The target was a cytosolic protein from Granulibacter bethesdensis: MMAGGHRSLATDLALIIRLESSTGEERVTIGRLQLLRLLALAGLDRTEAFSALTSARTRTVHISKERLHPVLLMARRRIETCQNEQAEKDQTE

The starting nanobody, numbered sequentially along its chain, was: QLQLVESGGGLVQAGGSMRLSCAASRNISGYMMGWHRQAPGKQRELVAKIPDVFTSYADSVKGRFTISRDNTKNTVYLQMNSLKVEDTAVYYCAASPDGYRWDYWGQGTQVTVSS

Predicted structure:
């Protein structure tokens, strides 16, 4: 089952790709709501995971790319699973 | 294919301690790792999970069990203290690539707590 529909997943994937294209162990800036969305895509409890990543409650947060990397991997894998499930349904209809 | 192998199970007296290990056949960075258990006649239940960002425990084991991971060794641990007879079960290591499904499972290790 896809989370948030087709357009939402494409937007999520574009964000993930942008964040992954950074080089080095830099900190990244991400919107608070964007981070909460990524945490949900990664199958994480958003409250616990957000608090583990940052103490900031501002509209934008600065996060270590290294600490964010596992979230991006899980979220991308979730998007791929949802896209594959949709493609299988389209082929059987 | 990710293979998981549990070790460290056995017989222990109530009140005792035991440490389980789970060795993974490849890099587990970015996987949610977890321990599940299944007692005779019961459904398998999640005991503890550790995505890379935090830990989470079932209410029945909070304060007694500690999950940890060592990504350099591709290994996950479950430290069990103050063991009770009701902790008797087969303990399984599992991995989730996306946080929603437990796709990979070990064969299990038996933990038996005697009074």
């Amino acid at each position: 089952m896809m989370a948030g529909g087709h357009r939402s997943l494409a937007t999520d994937l574009a964000l993930i790709i942008r964040l992954e294209s950074s080089t080095g162990e830099e900190r990244v800036t991400i919107g608070r709501l964007q981070l909460l969305r990524l945490l949900a895509l990664a199958g994480l409890d958003r409250t616990e995971a957000f608090s583990a990543l940052t103490s900031a409650r501002t509209r934008t947060v600065h996060i270590s790319k290294e600490r964010l990397h596992p979230v991006l991997l899980m979220a991308r894998r979730r998007i791929e699973t949802c896209q594959n499930e949709q493609a299988e349904k389209d082929q059987t209809e | 294919q990710l293979q998981l192998v549990e070790s460290g199970g056995g017989l222990v007296q109530a009140g005792g301690s035991m440490r389980l290990s789970c060795a993974a056949s490849r890099n587990i960075s970015g996987y949610m790792m977890g321990w599940h258990r299944q007692a005779p006649g019961k459904q398998r239940e999640l005991v503890a999970k550790i995505p890379d960002v935090f830990t989470s425990y079932a209410d029945s084991v909070k304060g007694r069990f500690t999950i940890s991971r060592d990504n350099t060794k591709n290994t996950v641990y479950l430290q069990m203290n103050s063991l009770k007879v009701e902790d008797t079960a087969v303990y399984y290591c599992a991995a989730s690539p996306d946080g929603y499904r437990w796709d990979y499972w070990g064969q299990g290790t038996q933990v038996t707590v005697s009074s």

All structures, and every judgment of whether a mutation helped, hurt or preserved binding, were computed rather than measured.

The first design carried P97V in CDR3, and predicted affinity fell steeply. Pro97 had hydrogen-bonded through its backbone to target Arg77, whereas the valine variant could not be placed reliably. In this starting context, the proline ring may have helped hold the loop in shape.

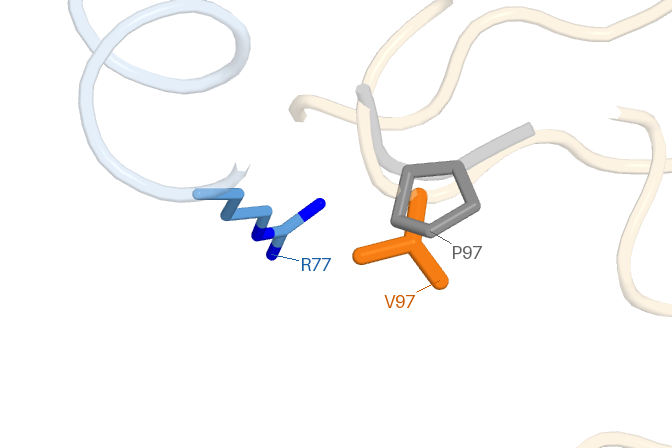
P97V beside target Arg77, with the old side chain gray, the new one orange and the target blue. In every panel, a dashed line is a polar contact in that particular model; some don't hold up in repeat predictions, and the text doesn't count them.

Y100T, also in CDR3, made a far poorer predicted binder. Tyr100 had hydrogen-bonded to the backbone of target Ala40 and rested against Leu41, Gly43 and Arg78. No dependable complex emerged with threonine, which keeps a hydroxyl but probably lacks the reach and surface to span those residues.

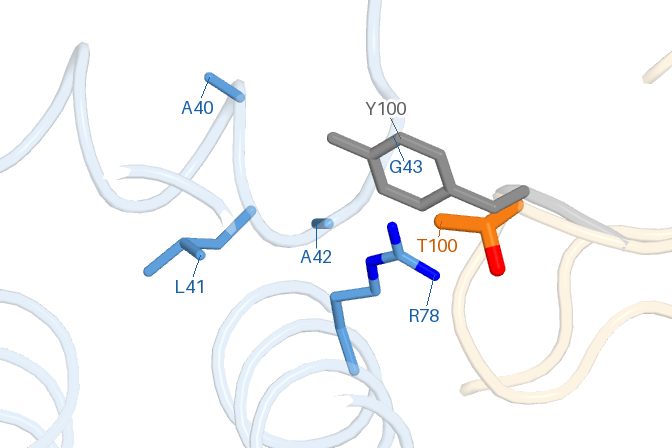
Y100T overlaid on the earlier pose, near target Ala40, Leu41, Gly43 and Arg78.

The calculation strongly disfavored Y31Q/P97I. Both original residues had engaged target Arg77, Tyr31 by packing from CDR1 and Pro97 through its backbone. With two mutations and no trustworthy model of the complex, the loss could not be apportioned.

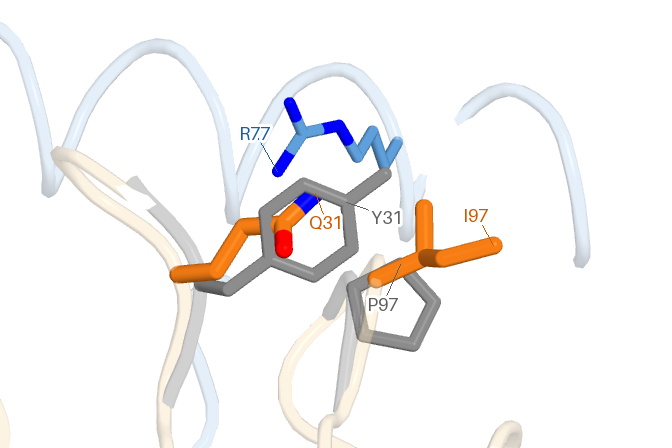
Y31Q/P97I on the earlier pose, beside target Arg77.

With D98F in CDR3, predicted affinity fell sharply. Asp98 had lain against target Arg77 and Arg78, a natural setting for a carboxylate. The variant's position was uncertain, but a bulky neutral ring presumably gave up that charge complementarity.

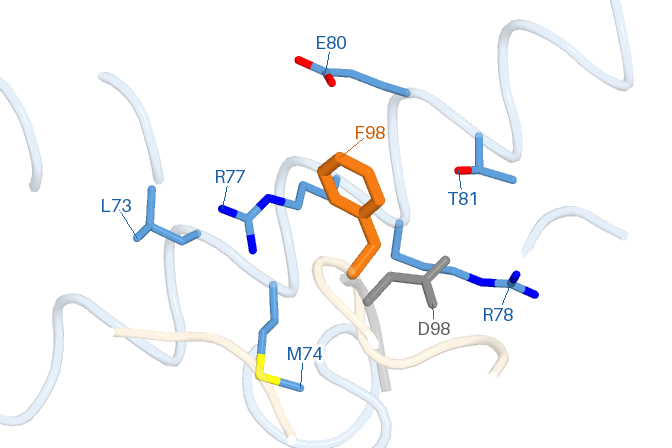
D98F superimposed on the earlier pose, near target Arg77, Arg78 and Thr81.

G30A in CDR1 was heavily disfavored by the calculation. The backbone of Gly30 had hydrogen-bonded to target Arg77, and one added methyl left no convincing binding mode. The loop may need a conformation, or a close approach, that only glycine allows.

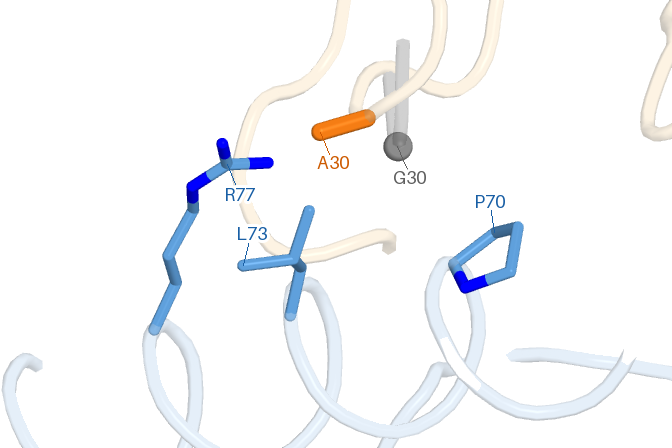
G30A on the earlier pose, with target Pro70, Leu73 and Arg77.

G30D gave a much poorer predicted binder, with no reliable placement. An acid might seem a good partner for target Arg77, but the original contact had used the binder's backbone. Taken with alanine, this suggested little tolerance for a side chain here.

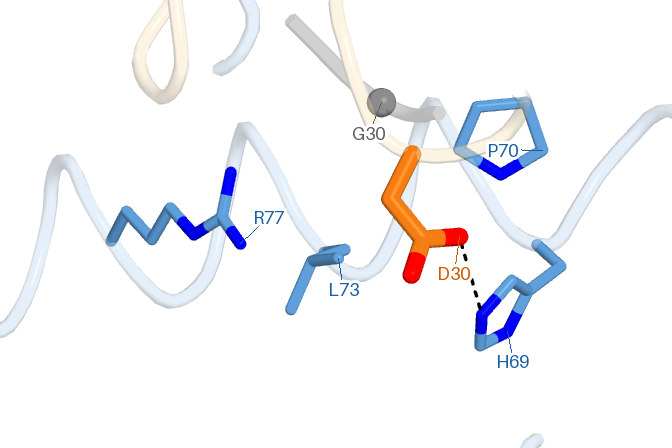
G30D near target His69, Pro70, Leu73 and Arg77.

The next design combined G30D/V53I, and predicted affinity dropped a long way. Val53 in CDR2 had touched target Leu53, while Gly30 bonded to target Arg77; the new contacts could not be established. Since G30D alone had been so costly, little could be learned about isoleucine.

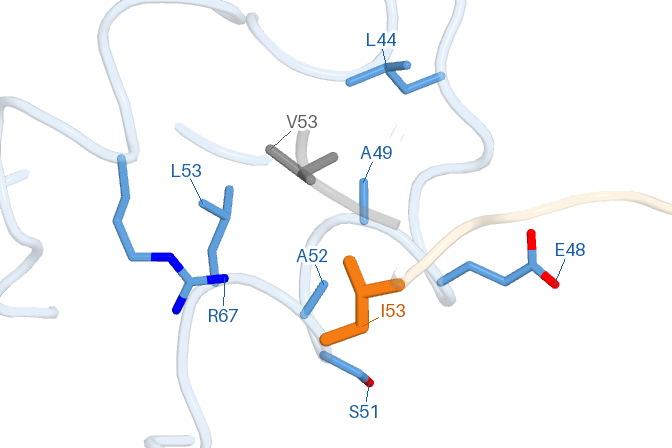
V53I laid onto the earlier pose, near target Ala52, Leu53 and Arg67.

S29Y/P51N left predicted affinity essentially unchanged. In CDR1, Ser29 had only grazed the target, whereas Tyr29 hydrogen-bonded to its His69 and packed against His69, Pro70 and Leu73. In CDR2, Pro51 had met target Leu44, and Asn51 met Met74 instead. Binder Lys49 and Ser56 also gained polar contacts with target Glu48. The added contacts brought no net benefit, so the starting design remained the template.

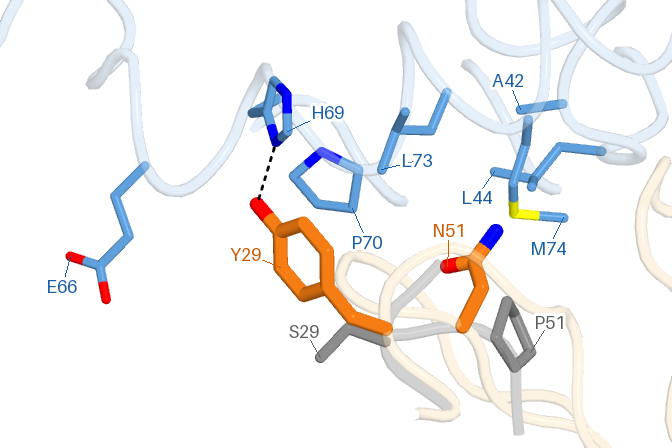
S29Y/P51N with target Leu44, His69, Pro70, Leu73 and Met74.

With P51L/D98T, predicted affinity rose, and this design became the template. Leu51 kept proline's contact with target Leu44 and extended to Pro70 and Met74, a nonpolar patch suited to leucine. Thr98 traded aspartate's packing against the target arginines for a main-chain hydrogen bond with Arg78 and contact with Thr81. The nanobody shifted, its Asp52 gaining a salt bridge to target Arg67 while its Tyr100 let go of Ala40, Gly43 and Arg78. Better hydrophobic packing was a plausible cause, though this comparison did not separate the mutations.

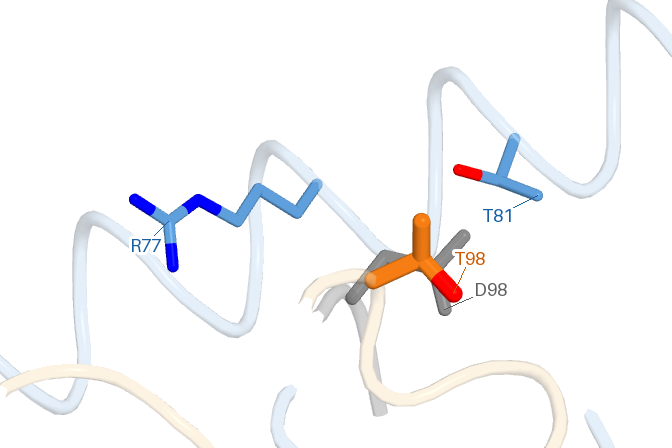
D98T near target Arg77 and Thr81, with the old binder laid onto the new pose.

V53I/P97V was neither favored nor disfavored by the calculation, and the template stayed. Ile53 lay against target Arg67 as valine had. Val97 lost the backbone bond to target Arg77 and only brushed it and Met74, while binder Thr55 gained backbone bonds to target Thr47 and Glu48. The heavy cost of P97V evidently depended on the surrounding sequence.

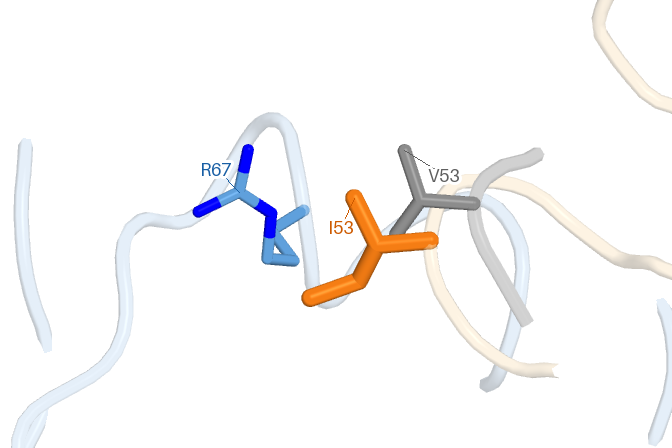
V53I beside target Arg67.

G99T/R101S in CDR3 produced a poorer predicted binder. Gly99 had made a backbone hydrogen bond to target Arg78, and Arg101 a salt bridge to target Glu85. Thr99 instead settled against the target's Ala42, Gly43 and Met74, and Ser101 found no lasting partner. The new packing apparently did not repay the lost polar interactions.

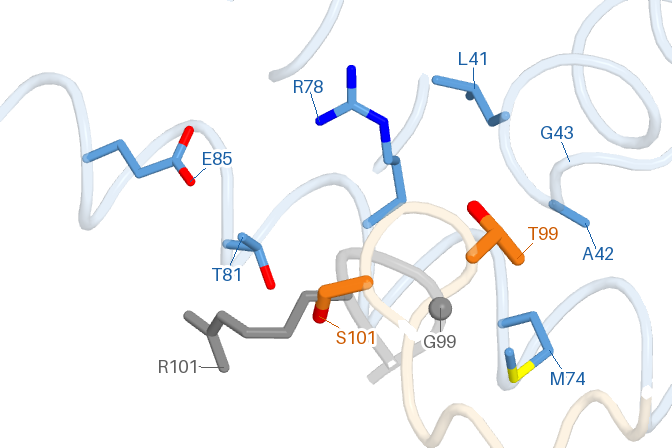
G99T/R101S with target Ala42, Gly43, Met74, Arg78 and Glu85.

P97V/T98D was favored by the calculation and became the template. Val97 kept the backbone bond to target Arg77 and also packed against it. The restored Asp98 exchanged threonine's main-chain bond for a salt bridge to target Arg78, contact with both arginines and a hydrogen bond to Thr81. Binder Tyr100 recovered its hold on target Ala40, Gly43 and Arg78. This design differed from the lone P97V variant only by Leu51, so leucine was what made Val97 acceptable here, perhaps by anchoring CDR2.

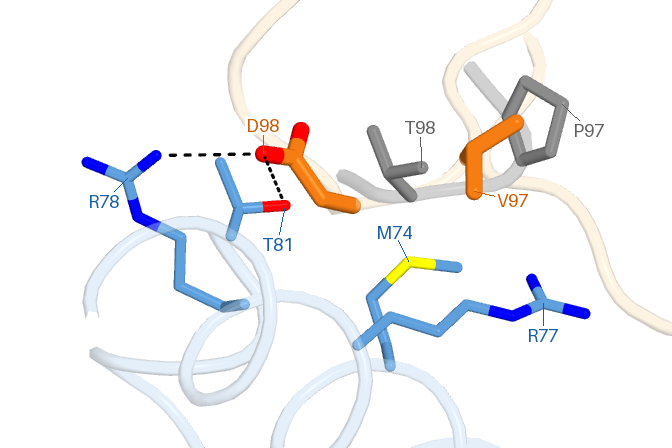
P97V/T98D with target Met74, Arg77, Arg78 and Thr81.

Predicted affinity fell with L51V/S56Q in CDR2. Val51 retained leucine's partners and added target Val71, while Gln56 hydrogen-bonded to target Asp45 in place of serine's bond to the Arg46 backbone. These local contacts did not explain the decline, although the salt bridge from binder Asp98 to target Arg78 disappeared and may have mattered.

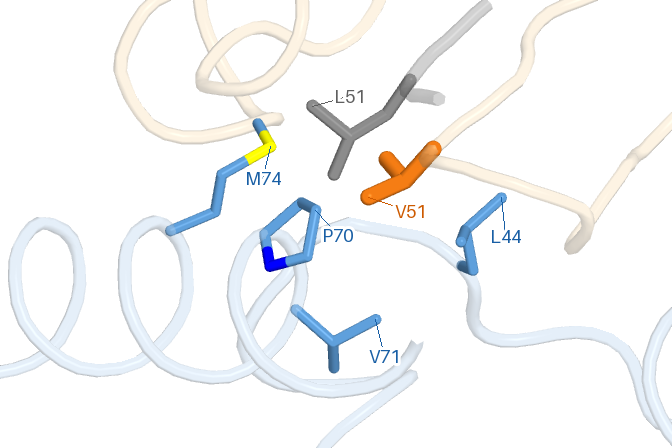
L51V among target Leu44, Pro70, Val71 and Met74.

M32Y/R101K was a far poorer predicted binder. Met32 in CDR1 had rested on target Gly43 and Leu44; tyrosine bonded to the backbone of Ala42 and Gly43 and touched Leu44 and Met74. Lys101 kept the positive charge but not arginine's salt bridge to target Glu85. Both designs that replaced Arg101 lost this bridge and fared worse, implicating the arginine without isolating it.

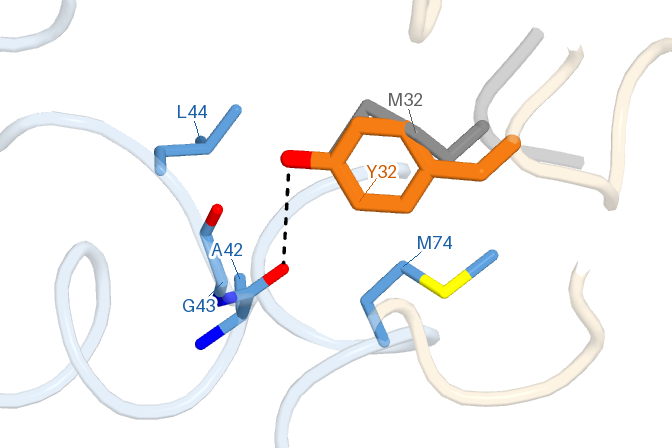
M32Y beside target Ala42, Gly43, Leu44 and Met74.

For F54D/D98W, predicted affinity fell drastically, and no credible complex was found. Phe54 in CDR2 had nestled among target Leu39, Leu44, Ala49, Arg67 and Val71, while Asp98 paired with target Arg78. Putting a charge in a largely nonpolar site and a large ring in a basic one probably mismatched both, though either could have dominated.

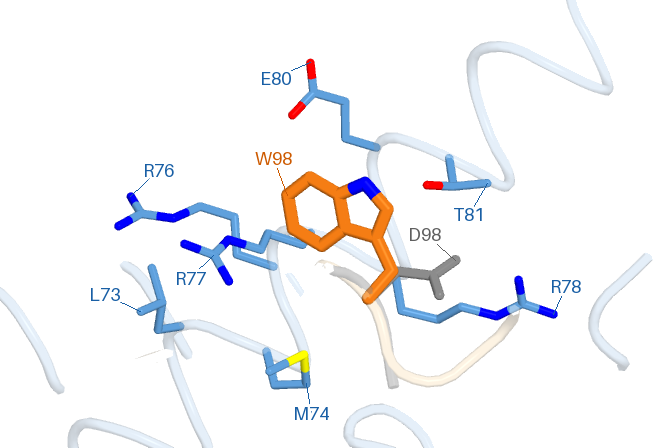
D98W overlaid on the earlier pose, near target Arg77, Arg78 and Thr81.

D52L in CDR2 was disfavored by the calculation. Asp52 had formed a salt bridge with target Arg67 and touched Pro70. Leucine still contacted both, so the missing charge was the likely cost.

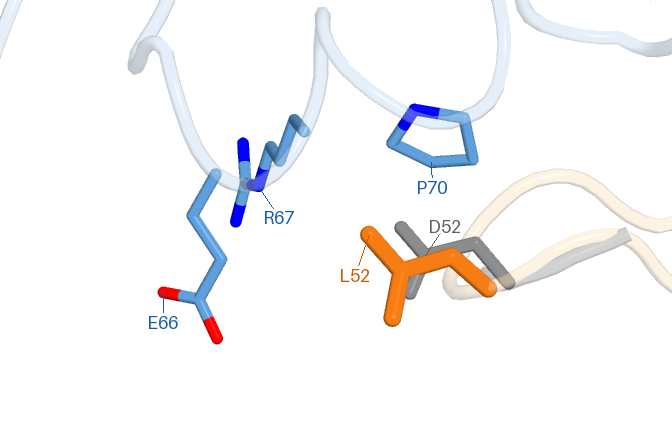
D52L with target Glu66, Arg67 and Pro70.

V53I on its own lowered predicted affinity. Isoleucine leaned on target Arg67 just as valine had, but binder Phe54 lost contact with that arginine and binder Ser56 lost its bond to target Arg46. The extra nonpolar bulk seemed to disturb the loop while offering little in return.

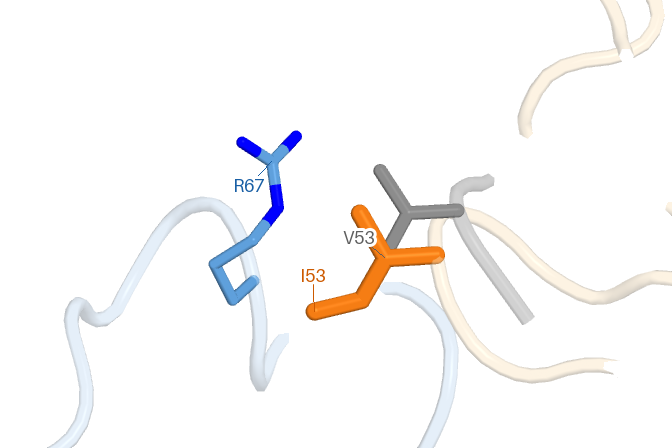
V53I next to target Arg67.

V53E raised predicted affinity and was kept. Where valine had simply touched target Arg67, glutamate formed a salt bridge. Binder Phe54 moved from target Leu39 and Arg67 to Ala52 and Leu53, and framework Lys62 paired with target Glu48. Binder Ser56 lost its bond here too, suggesting that the new charge pairs supplied compensation that isoleucine could not.

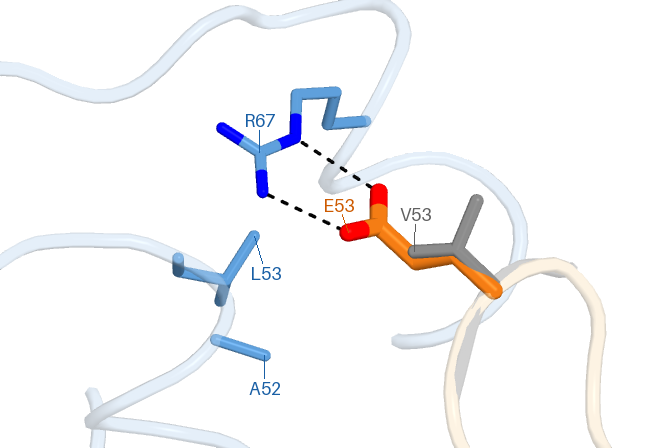
V53E with target Ala52, Leu53 and Arg67.

The best design overall carried P51L/V53E/P97V and was a far better predicted binder than the start, with a confidently modelled interface: QLQLVESGGGLVQAGGSMRLSCAASRNISGYMMGWHRQAPGKQRELVAKILDEFTSYADSVKGRFTISRDNTKNTVYLQMNSLKVEDTAVYYCAASVDGYRWDYWGQGTQVTVSS

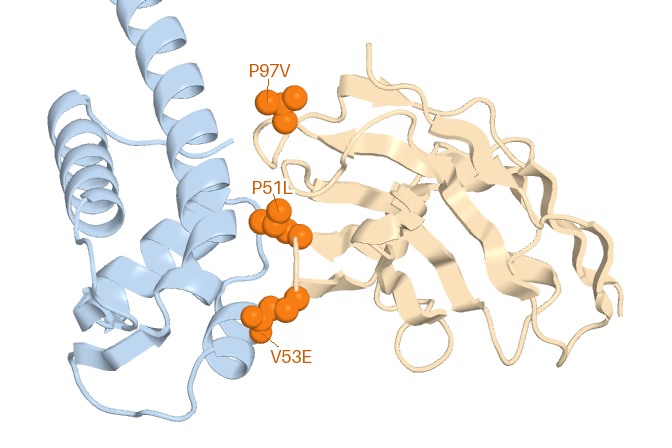
The final complex, with the target pale blue, the binder pale orange and side chains that differ from the start as orange spheres.

Against this target, the predictions favored hydrophobic packing flanked by acids that meet arginines. In CDR2, that meant leucine at 51 against target Leu44, Pro70 and Met74, and phenylalanine at 54 against target Leu44, Ala49, Ala52, Leu53 and Val71. Acids were preferred at binder positions 52 and 53, with Glu53 holding the final bridge to target Arg67, and at 98, facing target Arg77 and Arg78. Binder Gly30 and Val97 offered their backbones to target Arg77, while the long aromatic Tyr100 reached the backbone of target Ala40.

The calculations argued against alanine or aspartate at binder position 30, leucine at 52, isoleucine at 53, a large ring at 98 and a short side chain at 100. Less certainly, they disfavored an acid at 54 and the loss of Arg101. Valine at 97 was tolerated only alongside Leu51, so a mutation rejected on one template could be worth revisiting on another.